# Side-chain chemistry at the interface of a nanobody and a GNAT family acetyltransferase

The site considered here, on a GNAT family acetyltransferase from Bacillota, poses a mixed chemical problem. A binder must cover nonpolar side chains, accommodate a lysine's positive charge, and satisfy backbone groups on a strand and a loop, all with one continuous surface. The candidate is a nanobody of 126 residues.

Target sequence: MIERVLPFQFIKKSPLYGSYQGMNYRVTEMKGQLEVCTFPGPFAFWHTPEEKKTYQYFDYTEEGYEQAIQYLNEAWEAKDWR

Starting nanobody: QVQLVESGGGLVQAGGSLRLSCAASGRTFSINLMGWFRQAQGKEREFVATIDTRDGDTYYTNSVKGRFTISRDDATNTVYLQMNSLKPEDTAIYYCAAWELPDEDSPYVSTLYVYWGQGTQVTVSS

The predicted pose of the binder on its target:
Amino acid sequence: MIERVLPFQFIKKSPLYGSYQGMNYRVTEMKGQLEVCTFPGPFAFWHTPEEKKTYQYFDYTEEGYEQAIQYLNEAWEAKDWR
Amino acid sequence: QVQLVESGGGLVQAGGSLRLSCAASGRTFSINLMGWFRQAQGKEREFVATIDTRDGDTYYTNSVKGRFTISRDDATNTVYLQMNSLKPEDTAIYYCAAWELPDEDSPYVSTLYVYWGQGTQVTVSS
């Protein structure tokens, strides 16, 4: 399970880059929203082709951050990333 | 690996103060953020405070702002939580945490990793 281990306030300062069992992700502030990107390995976000990236957006709030974490778990369960 | 050892917990009367310590050892050069969480009985673990080990920026949960201060001693890789004006609702197990942030220069995926201490009990009596 992907858990919320960074406080929301850190997202404003720095993007969250993480991985869970083959699914890589970036959570960052973008134009006043939380942008969540999922992508396959083995390359880092900036070295992964855009066509392999899937984006989703949430409100830039504590609630939106919780929804983003829930979305990441749902996205991992939705296909075989391993 | 990084090991975290908390100390300084105990029993204190409401209005009192405690100072928690968290000593980090091992491969600590890659630790970019350190902080504290707490877990009261029957509740989920909650964020308390963090300090960025590179620039010293601090963040606090609202319920502790003005009462708690996080600080770091770079020479000893030790983080402190000074807790003043303690209230019964501050009673919890306090966990130290350390974050190893991804390597931004790598062309390959690099992940956030979190190390946890064993916890130290803080009990505030009324």
């Amino acid at each position: 399970m992907i858990e919320r281990v960074l406080p929301f306030q850190f997202i404003k300062k720095s993007p969250l880059y993480g991985s869970y069992q083959g699914m890589n992700y970036r959570v960052t502030e973008m134009k006043g929203q939380l942008e969540v990107c999922t992508f396959p390995g083995p390359f880092a976000f900036w070295h992964t082709p855009e066509e392999k990236k899937t984006y989703q957006y949430f409100d830039y709030t504590e609630e939106g951050y919780e929804q983003a974490i829930q979305y990441l778990n749902e996205a991992w369960e939705a296909k075989d990333w391993r | 690996q990084v090991q975290l050892v908390e100390s300084g917990g105990g029993l204190v009367q409401a209005g009192g103060s405690l100072r928690l310590s968290c000593a980090a050892s091992g491969r600590t050069f890659s630790i970019n953020l350190m902080g504290w969480f707490r877990q009261a009985q029957g509740k989920e673990r909650e964020f308390v405070a963090t300090i960025d080990t590179r620039d010293g920026d601090t963040y606090y949960t609202n319920s502790v702002k003005g009462r708690f201060t996080i600080s770091r001693d770079d020479a000893t890789n030790t983080v402190y939580l000074q807790m003043n004006s303690l209230k019964p609702e501050d009673t919890a197990i306090y966990y130290c945490a350390a974050w190893e942030l991804p390597d931004e220069d790598s062309p390959y995926v690099s992940t956030l990793y979190v190390y946890w201490g064993q916890g130290t009990q803080v009990t505030v009596s009324s």

Residues are numbered sequentially along each chain, without an antibody numbering scheme. All structures and effects of sequence changes are computed, and none is measured.

At the start, the nanobody's CDR2 faces the target helix bearing Gln9, Phe10 and Lys13. Its long CDR3 reaches the target's Val5 and Leu6, the strand from Leu16 to Ser19, and the loop from Pro42 to His47. In each round, a script introduces mutations into the best design so far, called the template, and the variant is compared with it.

## CDR3 across the target surface

In round 1, predicted binding after W99F remains comparable to that of the template. The CDR3 tryptophan packs against the target's Val5 and Leu6 and hydrogen bonds to the Val5 backbone. Phenylalanine keeps the packing but cannot form the bond, which suggests that the bond contributes little. The template is unchanged.

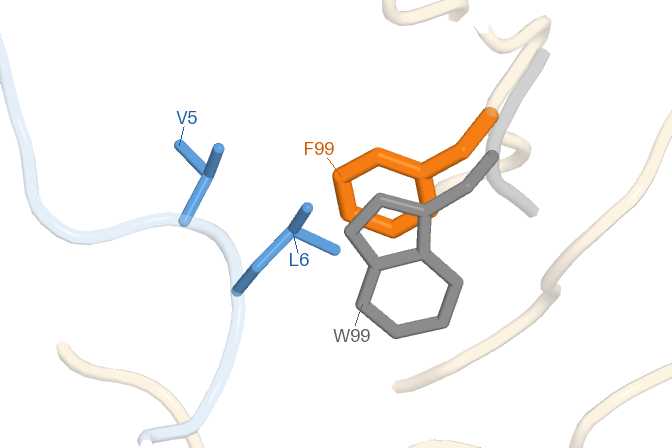
W99F beside the target's Val5 and Leu6, with the old side chain in gray, the new one in orange and target residues in blue. Throughout, dashed lines are the polar contacts of just the one model drawn; the discussion ignores those that don't recur across predictions.

Round 2 tests P107S, which would probably improve binding greatly. Serine preserves this CDR3 position's backbone hydrogen bond with the target's Ala44 but gives up proline's contact with His47. Elsewhere, the binder's Tyr59 gains the target's Phe10 and its Thr111 gains Tyr17, although Trp99 leaves Leu6 and Arg54 approaches the like-charged Lys13. Removing the proline ring may let the loop settle more comfortably. This variant becomes the template.

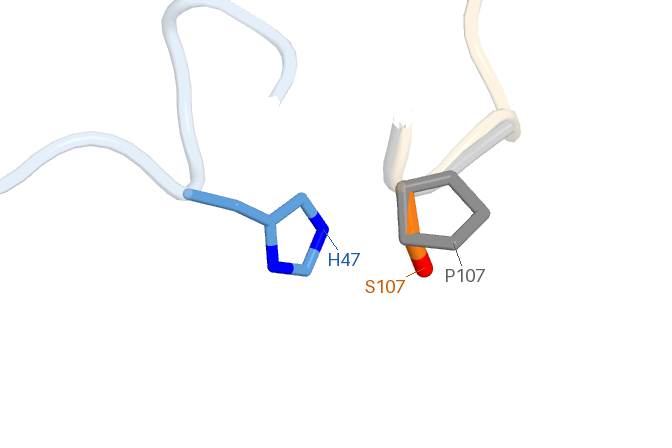
P107S with the target's His47.

Round 3 combines W99F and T111V, and the predicted effect on binding is favorable. Phe99 trades the hydrogen bond to the target's Val5 for packing on Val5 and Leu6. Val111, like threonine, lies against the target's Tyr17, Gly18 and Ser19, but has no hydroxyl to desolvate. The binder's Arg54 also withdraws from Lys13, and its Thr50 meets Pro7. W99F was neutral on an earlier template, but neither mutation is isolated on this one, so the gain belongs to the pair. Both are carried forward.

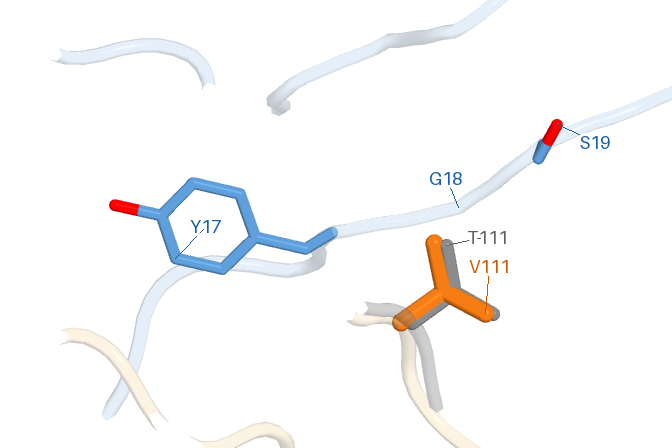
T111V against the target's Tyr17, Gly18 and Ser19.

## CDR1 and the target helix

With L33A, in round 4, the binder is predicted to bind far worse. Leu33 of CDR1 packs on the target's Phe10, and alanine still touches that ring. A methyl group covers much less of an aromatic surface, however, and probably leaves a gap. The template keeps its leucine.

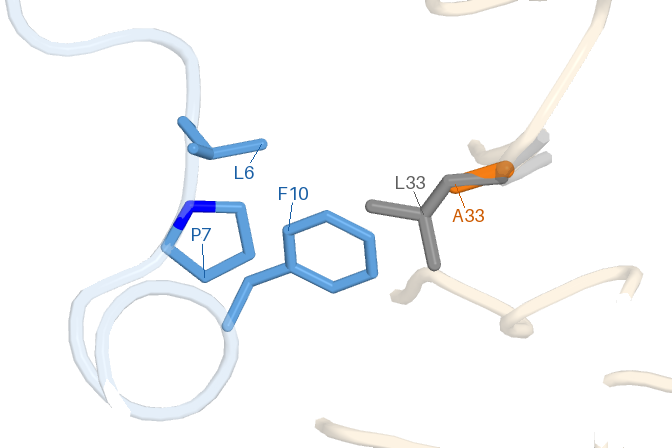
L33A near the target's Leu6, Pro7 and Phe10.

After L33Y, in round 5, the binder is expected to show a large loss in affinity relative to the template. Tyrosine retains the target's Phe10 and extends to Lys13, while the binder's Tyr59 replaces its Thr50 against Pro7. Taken with the alanine result, this suggests a space suited to leucine, which a smaller residue underfills and an aromatic ring crowds. The mutation is dropped.

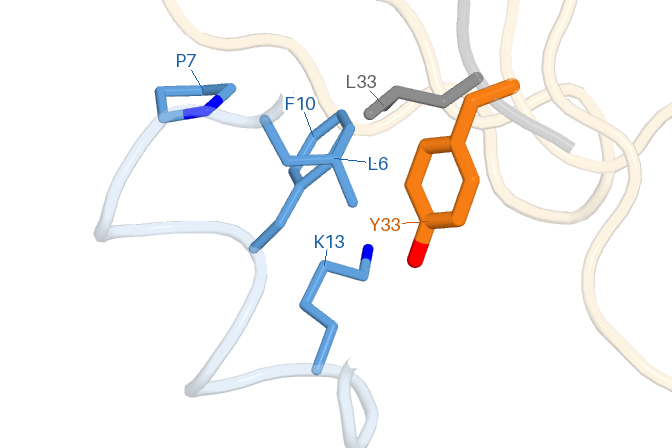
L33Y among the target's Leu6, Pro7, Phe10 and Lys13.

## The target strand and its surroundings

In round 6, modelled binding deteriorates sharply after S110M. Serine and methionine at this CDR3 position both only graze the target's Tyr17, but the binder's nearby Leu112 loses its contact with Leu6. The longer side chain may disturb the loop, although the contacts explain little of so large an effect. Ser110 stays.

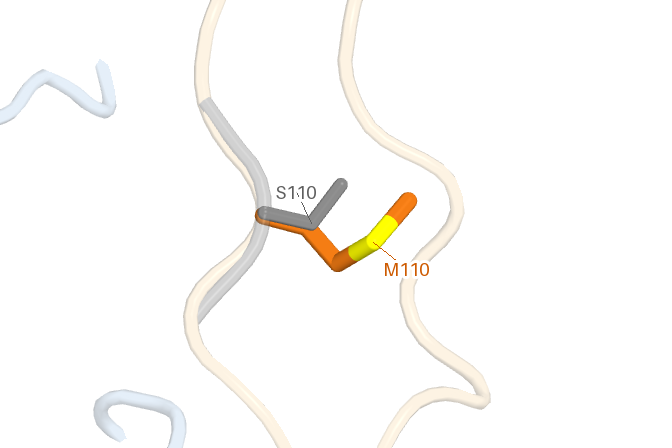
S110M, with no target residue close enough to be drawn.

If Y59W and L112E were made together, as in round 7, binding would probably be severely compromised. In CDR2, Trp59 packs on the target's Lys13 instead of Gln9 and Phe10. In CDR3, Glu112 loses leucine's packing on the target's Leu6 and Leu16, along with the backbone hydrogen bond to Tyr17. A carboxylate is a poor partner for leucines, but contacts shift across the interface and either mutation could be responsible. Neither is kept.

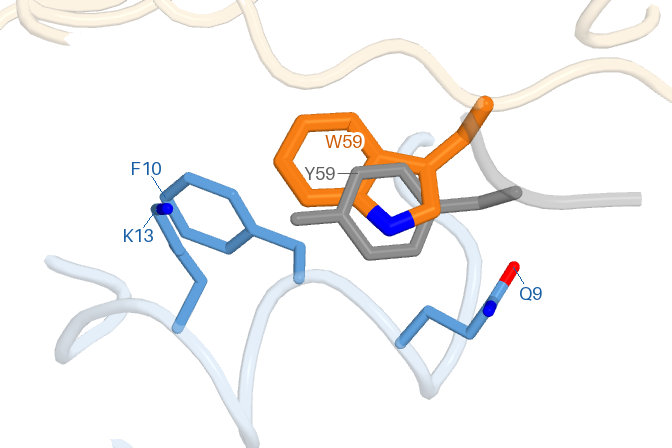
Y59W beside the target's Gln9, Phe10 and Lys13.

Round 8 introduces L112Y alone, and its computed effect on binding is strongly unfavorable. Tyrosine maintains the backbone bond with the target's Tyr17 and the packing on Leu16, but touches Gly18 in place of Leu6. Branched leucine seems to fit between the target's leucines better than a flat, hydroxyl-bearing ring. The template stands.

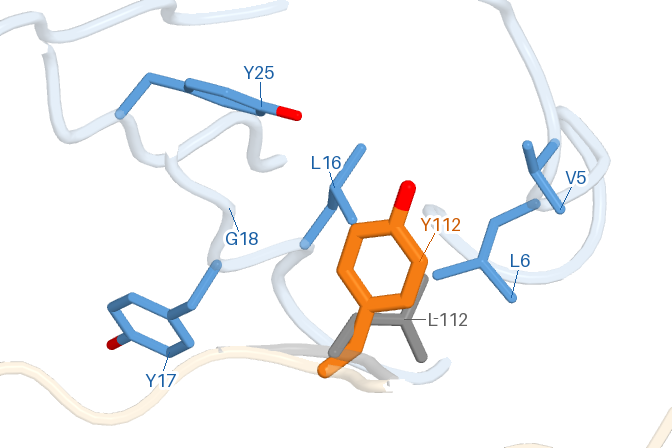
L112Y with the target's Leu6, Leu16, Tyr17 and Gly18 among its neighbors.

## The target's loops and Lys13

As for S107V with Y108F, in round 9, the binder ends up with far weaker predicted binding. Val107 keeps the backbone bond with the target's Ala44 and adds packing on Phe43 and His47. Phe108 lies on the target's Pro42 and Phe43, as tyrosine does. The cost could come from branching at 107 or the missing hydroxyl at 108, and the contacts do not distinguish them. Both mutations are discarded.

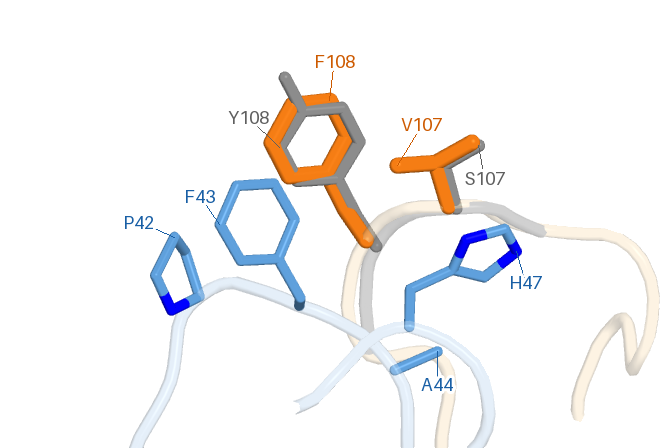
S107V and Y108F against the target's Pro42, Phe43, Ala44 and His47.

After D55E and F99L, in round 10, the binder is expected to fall well below the template in affinity. Glu55 retains the negative charge but loses the salt bridge to the target's Lys13, and the binder's Asp52 loses its bridge as well. Leu99 touches the target's Leu6 but no longer Val5. Both losses are plausible causes, and the pair is set aside without resolving them.

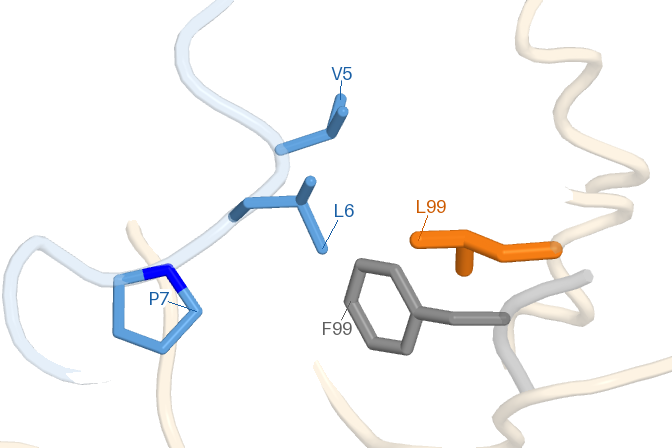
F99L near the target's Val5, Leu6 and Pro7.

In round 11, predicted binding after D55A alone deteriorates greatly. Alanine cannot replace this CDR2 aspartate's salt bridge with the target's Lys13, and the binder's Thr50 and Tyr59 lose Pro7 and Phe10, respectively. Asp55 therefore appears important even with other aspartates nearby, perhaps because it helps position CDR2 on the helix. It remains in the template.

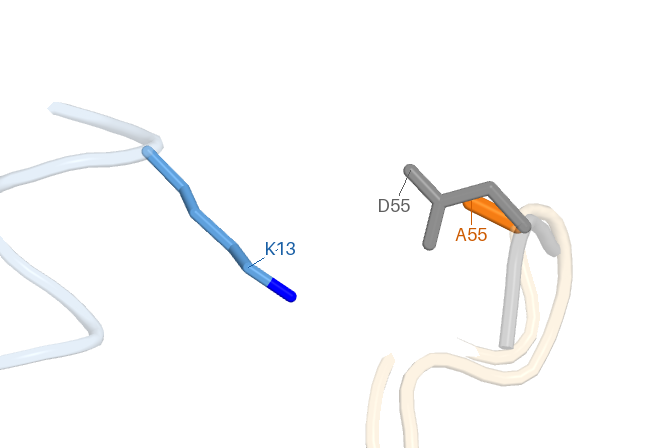
D55A facing the target's Lys13.

Restoring proline with S107P, in round 12, would probably compromise binding. The contact with the target's His47 returns and the backbone bond to Ala44 persists, while the binder's Thr50 loses Pro7. The result agrees with round 2: proline's backbone constraint seems to cost more than its packing supplies. Serine is retained.

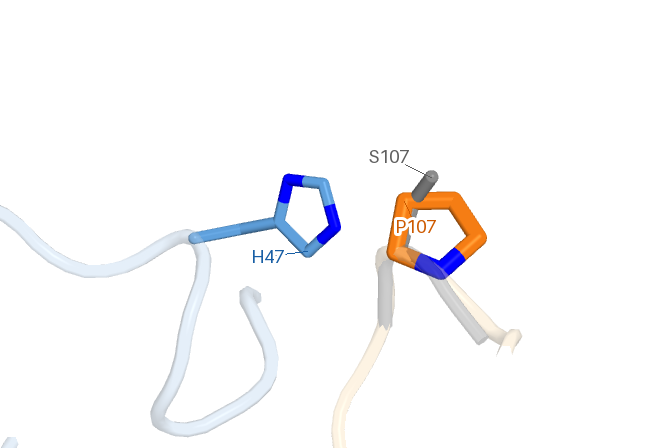
S107P beside the target's His47.

Round 13 pairs D57P with L112F, and the modelled effect is strongly unfavorable. Pro57 gives up a CDR2 salt bridge and only brushes the target's Gln9 and Lys13. Phe112 preserves leucine's contacts and adds the target's Gly18, while the binder's Leu33 and Tyr59 both leave Phe10. The disruption is most visible at the helix, but neither mutation can be blamed separately. The template is unchanged.

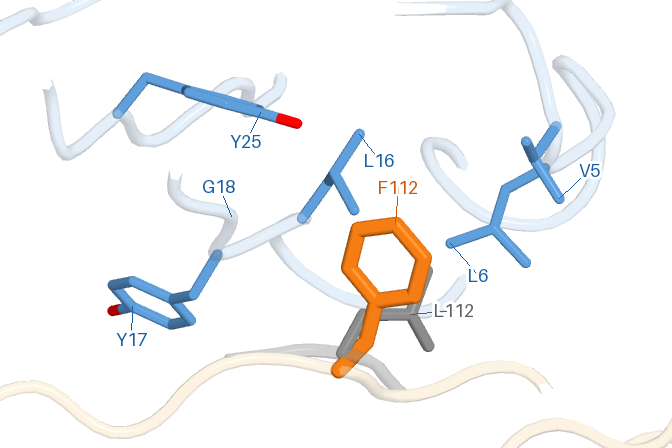
L112F with the target's Leu6, Leu16, Tyr17 and Gly18 among its neighbors.

## The middle of CDR3, from Tyr17 to the Ala44 loop

With E104T, in round 14, the binder is predicted to bind much worse. The template's Glu104 packs against the target's Tyr17, whereas threonine scarcely reaches it. Glutamate's length probably matters, since its methylene groups can rest on the ring while the carboxylate stays solvated. Glu104 is kept.

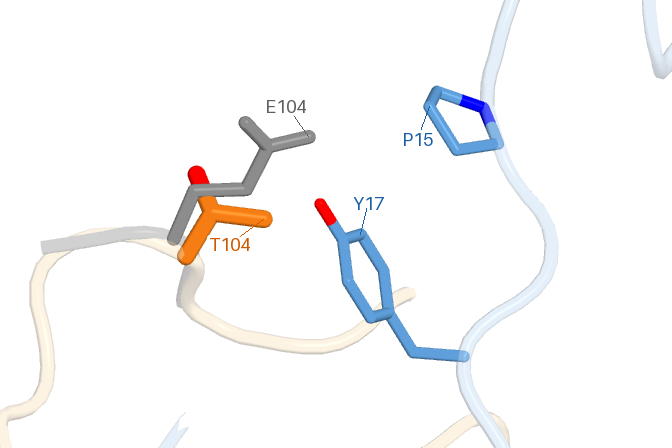
E104T near the target's Pro15 and Tyr17.

After S107E, in round 15, the binder is expected to gain affinity over the template. Glutamate holds the backbone bond with the target's Ala44 and adds packing on Phe43, and the binder's Glu104 now hydrogen bonds to Tyr17. No salt bridge appears, so the benefit may come from a flexible polar chain that reaches Phe43 without proline's constraint or valine's branching. This variant becomes the template.

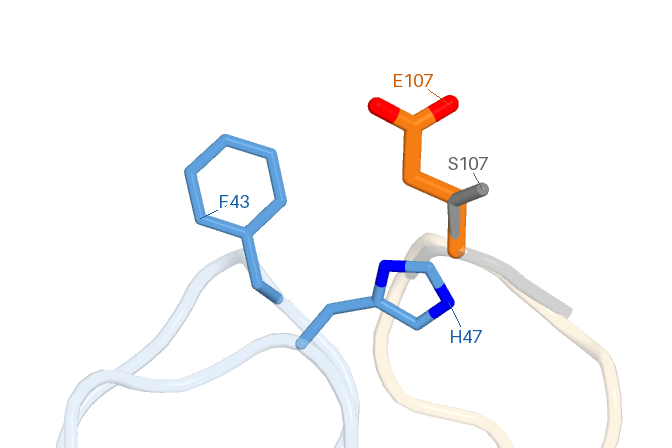
S107E with the target's Phe43 and His47.

In round 16, computed binding after S106G deteriorates markedly. Both residues make only glancing contact with the target's Ala44 and His47, although the binder's Leu112 again loses Leu6. Direct contacts offer little explanation; glycine may leave CDR3 too mobile. The mutation is not adopted.

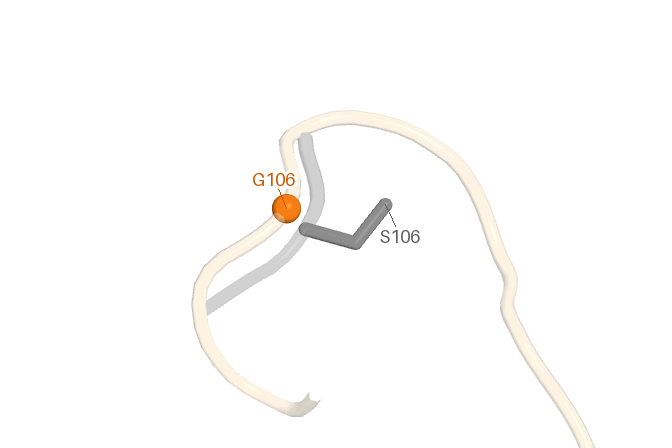
S106G, with no target residue near enough to be shown.

If V109P were made, as in round 17, binding would probably be greatly compromised. Val109 packs on the target's Asn24 and forms a backbone hydrogen bond with Pro42. Proline, which has no amide hydrogen, loses both and instead rests on Pro42, Phe43 and Ala44. The binder's Glu104 also loses its bond to Tyr17, and its Tyr108 leaves Pro42. The new packing apparently cannot replace the backbone pairing, and valine stays.

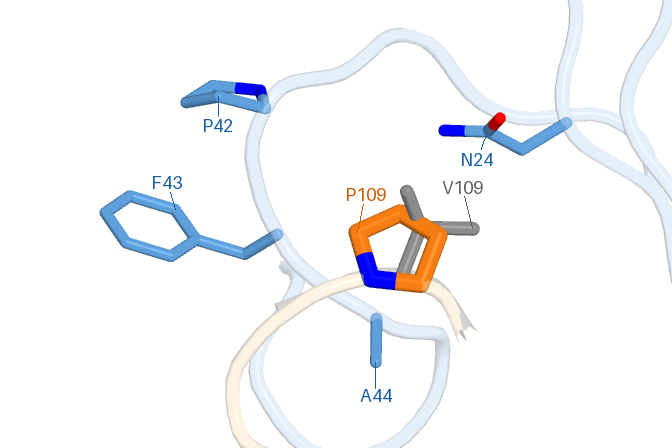
V109P among the target's Asn24, Pro42, Phe43 and Ala44.

Round 18 combines D55V and E104S, with a strongly unfavorable predicted effect. Val55 loses the salt bridge with the target's Lys13, Ser104 loses both packing and hydrogen bonding with Tyr17, and the binder's Tyr59 leaves Phe10. The individual costs are unknown, but the result agrees with the single mutations at these positions. Neither is kept.

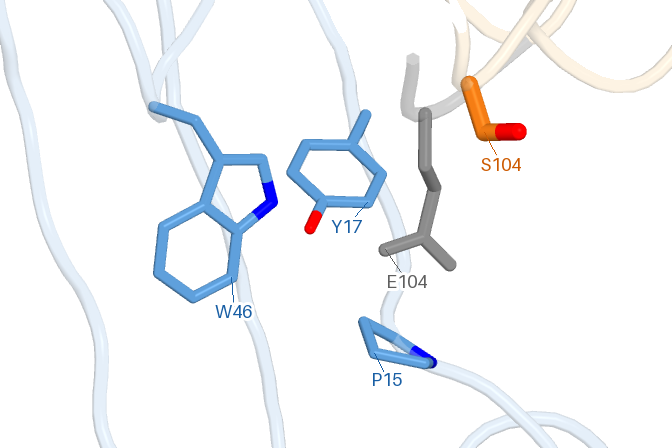
E104S near the target's Pro15, Tyr17 and Trp46.

## The interface as a whole

The best design is the template from round 15, which differs from the start by W99F, P107E and T111V. It is predicted to bind far better than the starting nanobody, and its interface is modelled with confidence.

Final nanobody: QVQLVESGGGLVQAGGSLRLSCAASGRTFSINLMGWFRQAQGKEREFVATIDTRDGDTYYTNSVKGRFTISRDDATNTVYLQMNSLKPEDTAIYYCAAFELPDEDSEYVSVLYVYWGQGTQVTVSS

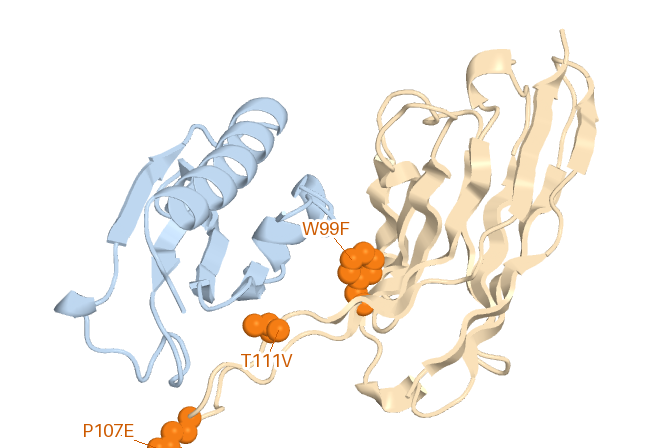
The final complex, with the target in pale blue, the binder in pale orange and the side chains that differ from the start as orange spheres.

At the target's helix, the predictions favor aspartates at binder positions 52, 55 and 57 around Lys13, with the clearest evidence for Asp55. They favor leucine at 33 against Phe10, which the binder's Tyr59 and Leu101 also cover. The target's Val5, Leu6 and Leu16 call for fitted nonpolar side chains, namely an aromatic residue at 99 and leucine at 112.

Along the target's strand, the favored design places Val111 over Tyr17 to Ser19 and the long, polar Glu104 against Tyr17. At the target's loop, glutamate at 107 is preferred to serine, and serine to proline, while Tyr108 covers Pro42 and Phe43. Backbone hydrogen bonds from binder positions 107, 109 and 112 to the target's Ala44, Pro42 and Tyr17 hold CDR3 in register.

The predictions disfavor proline at 107 or 109, alanine at 33, tyrosine at 33 or 112, loss of the carboxylate at 55, and a short side chain at 104. They also favor keeping the serines at 106 and 110, where glycine and methionine, respectively, are costly despite slight contact with the target.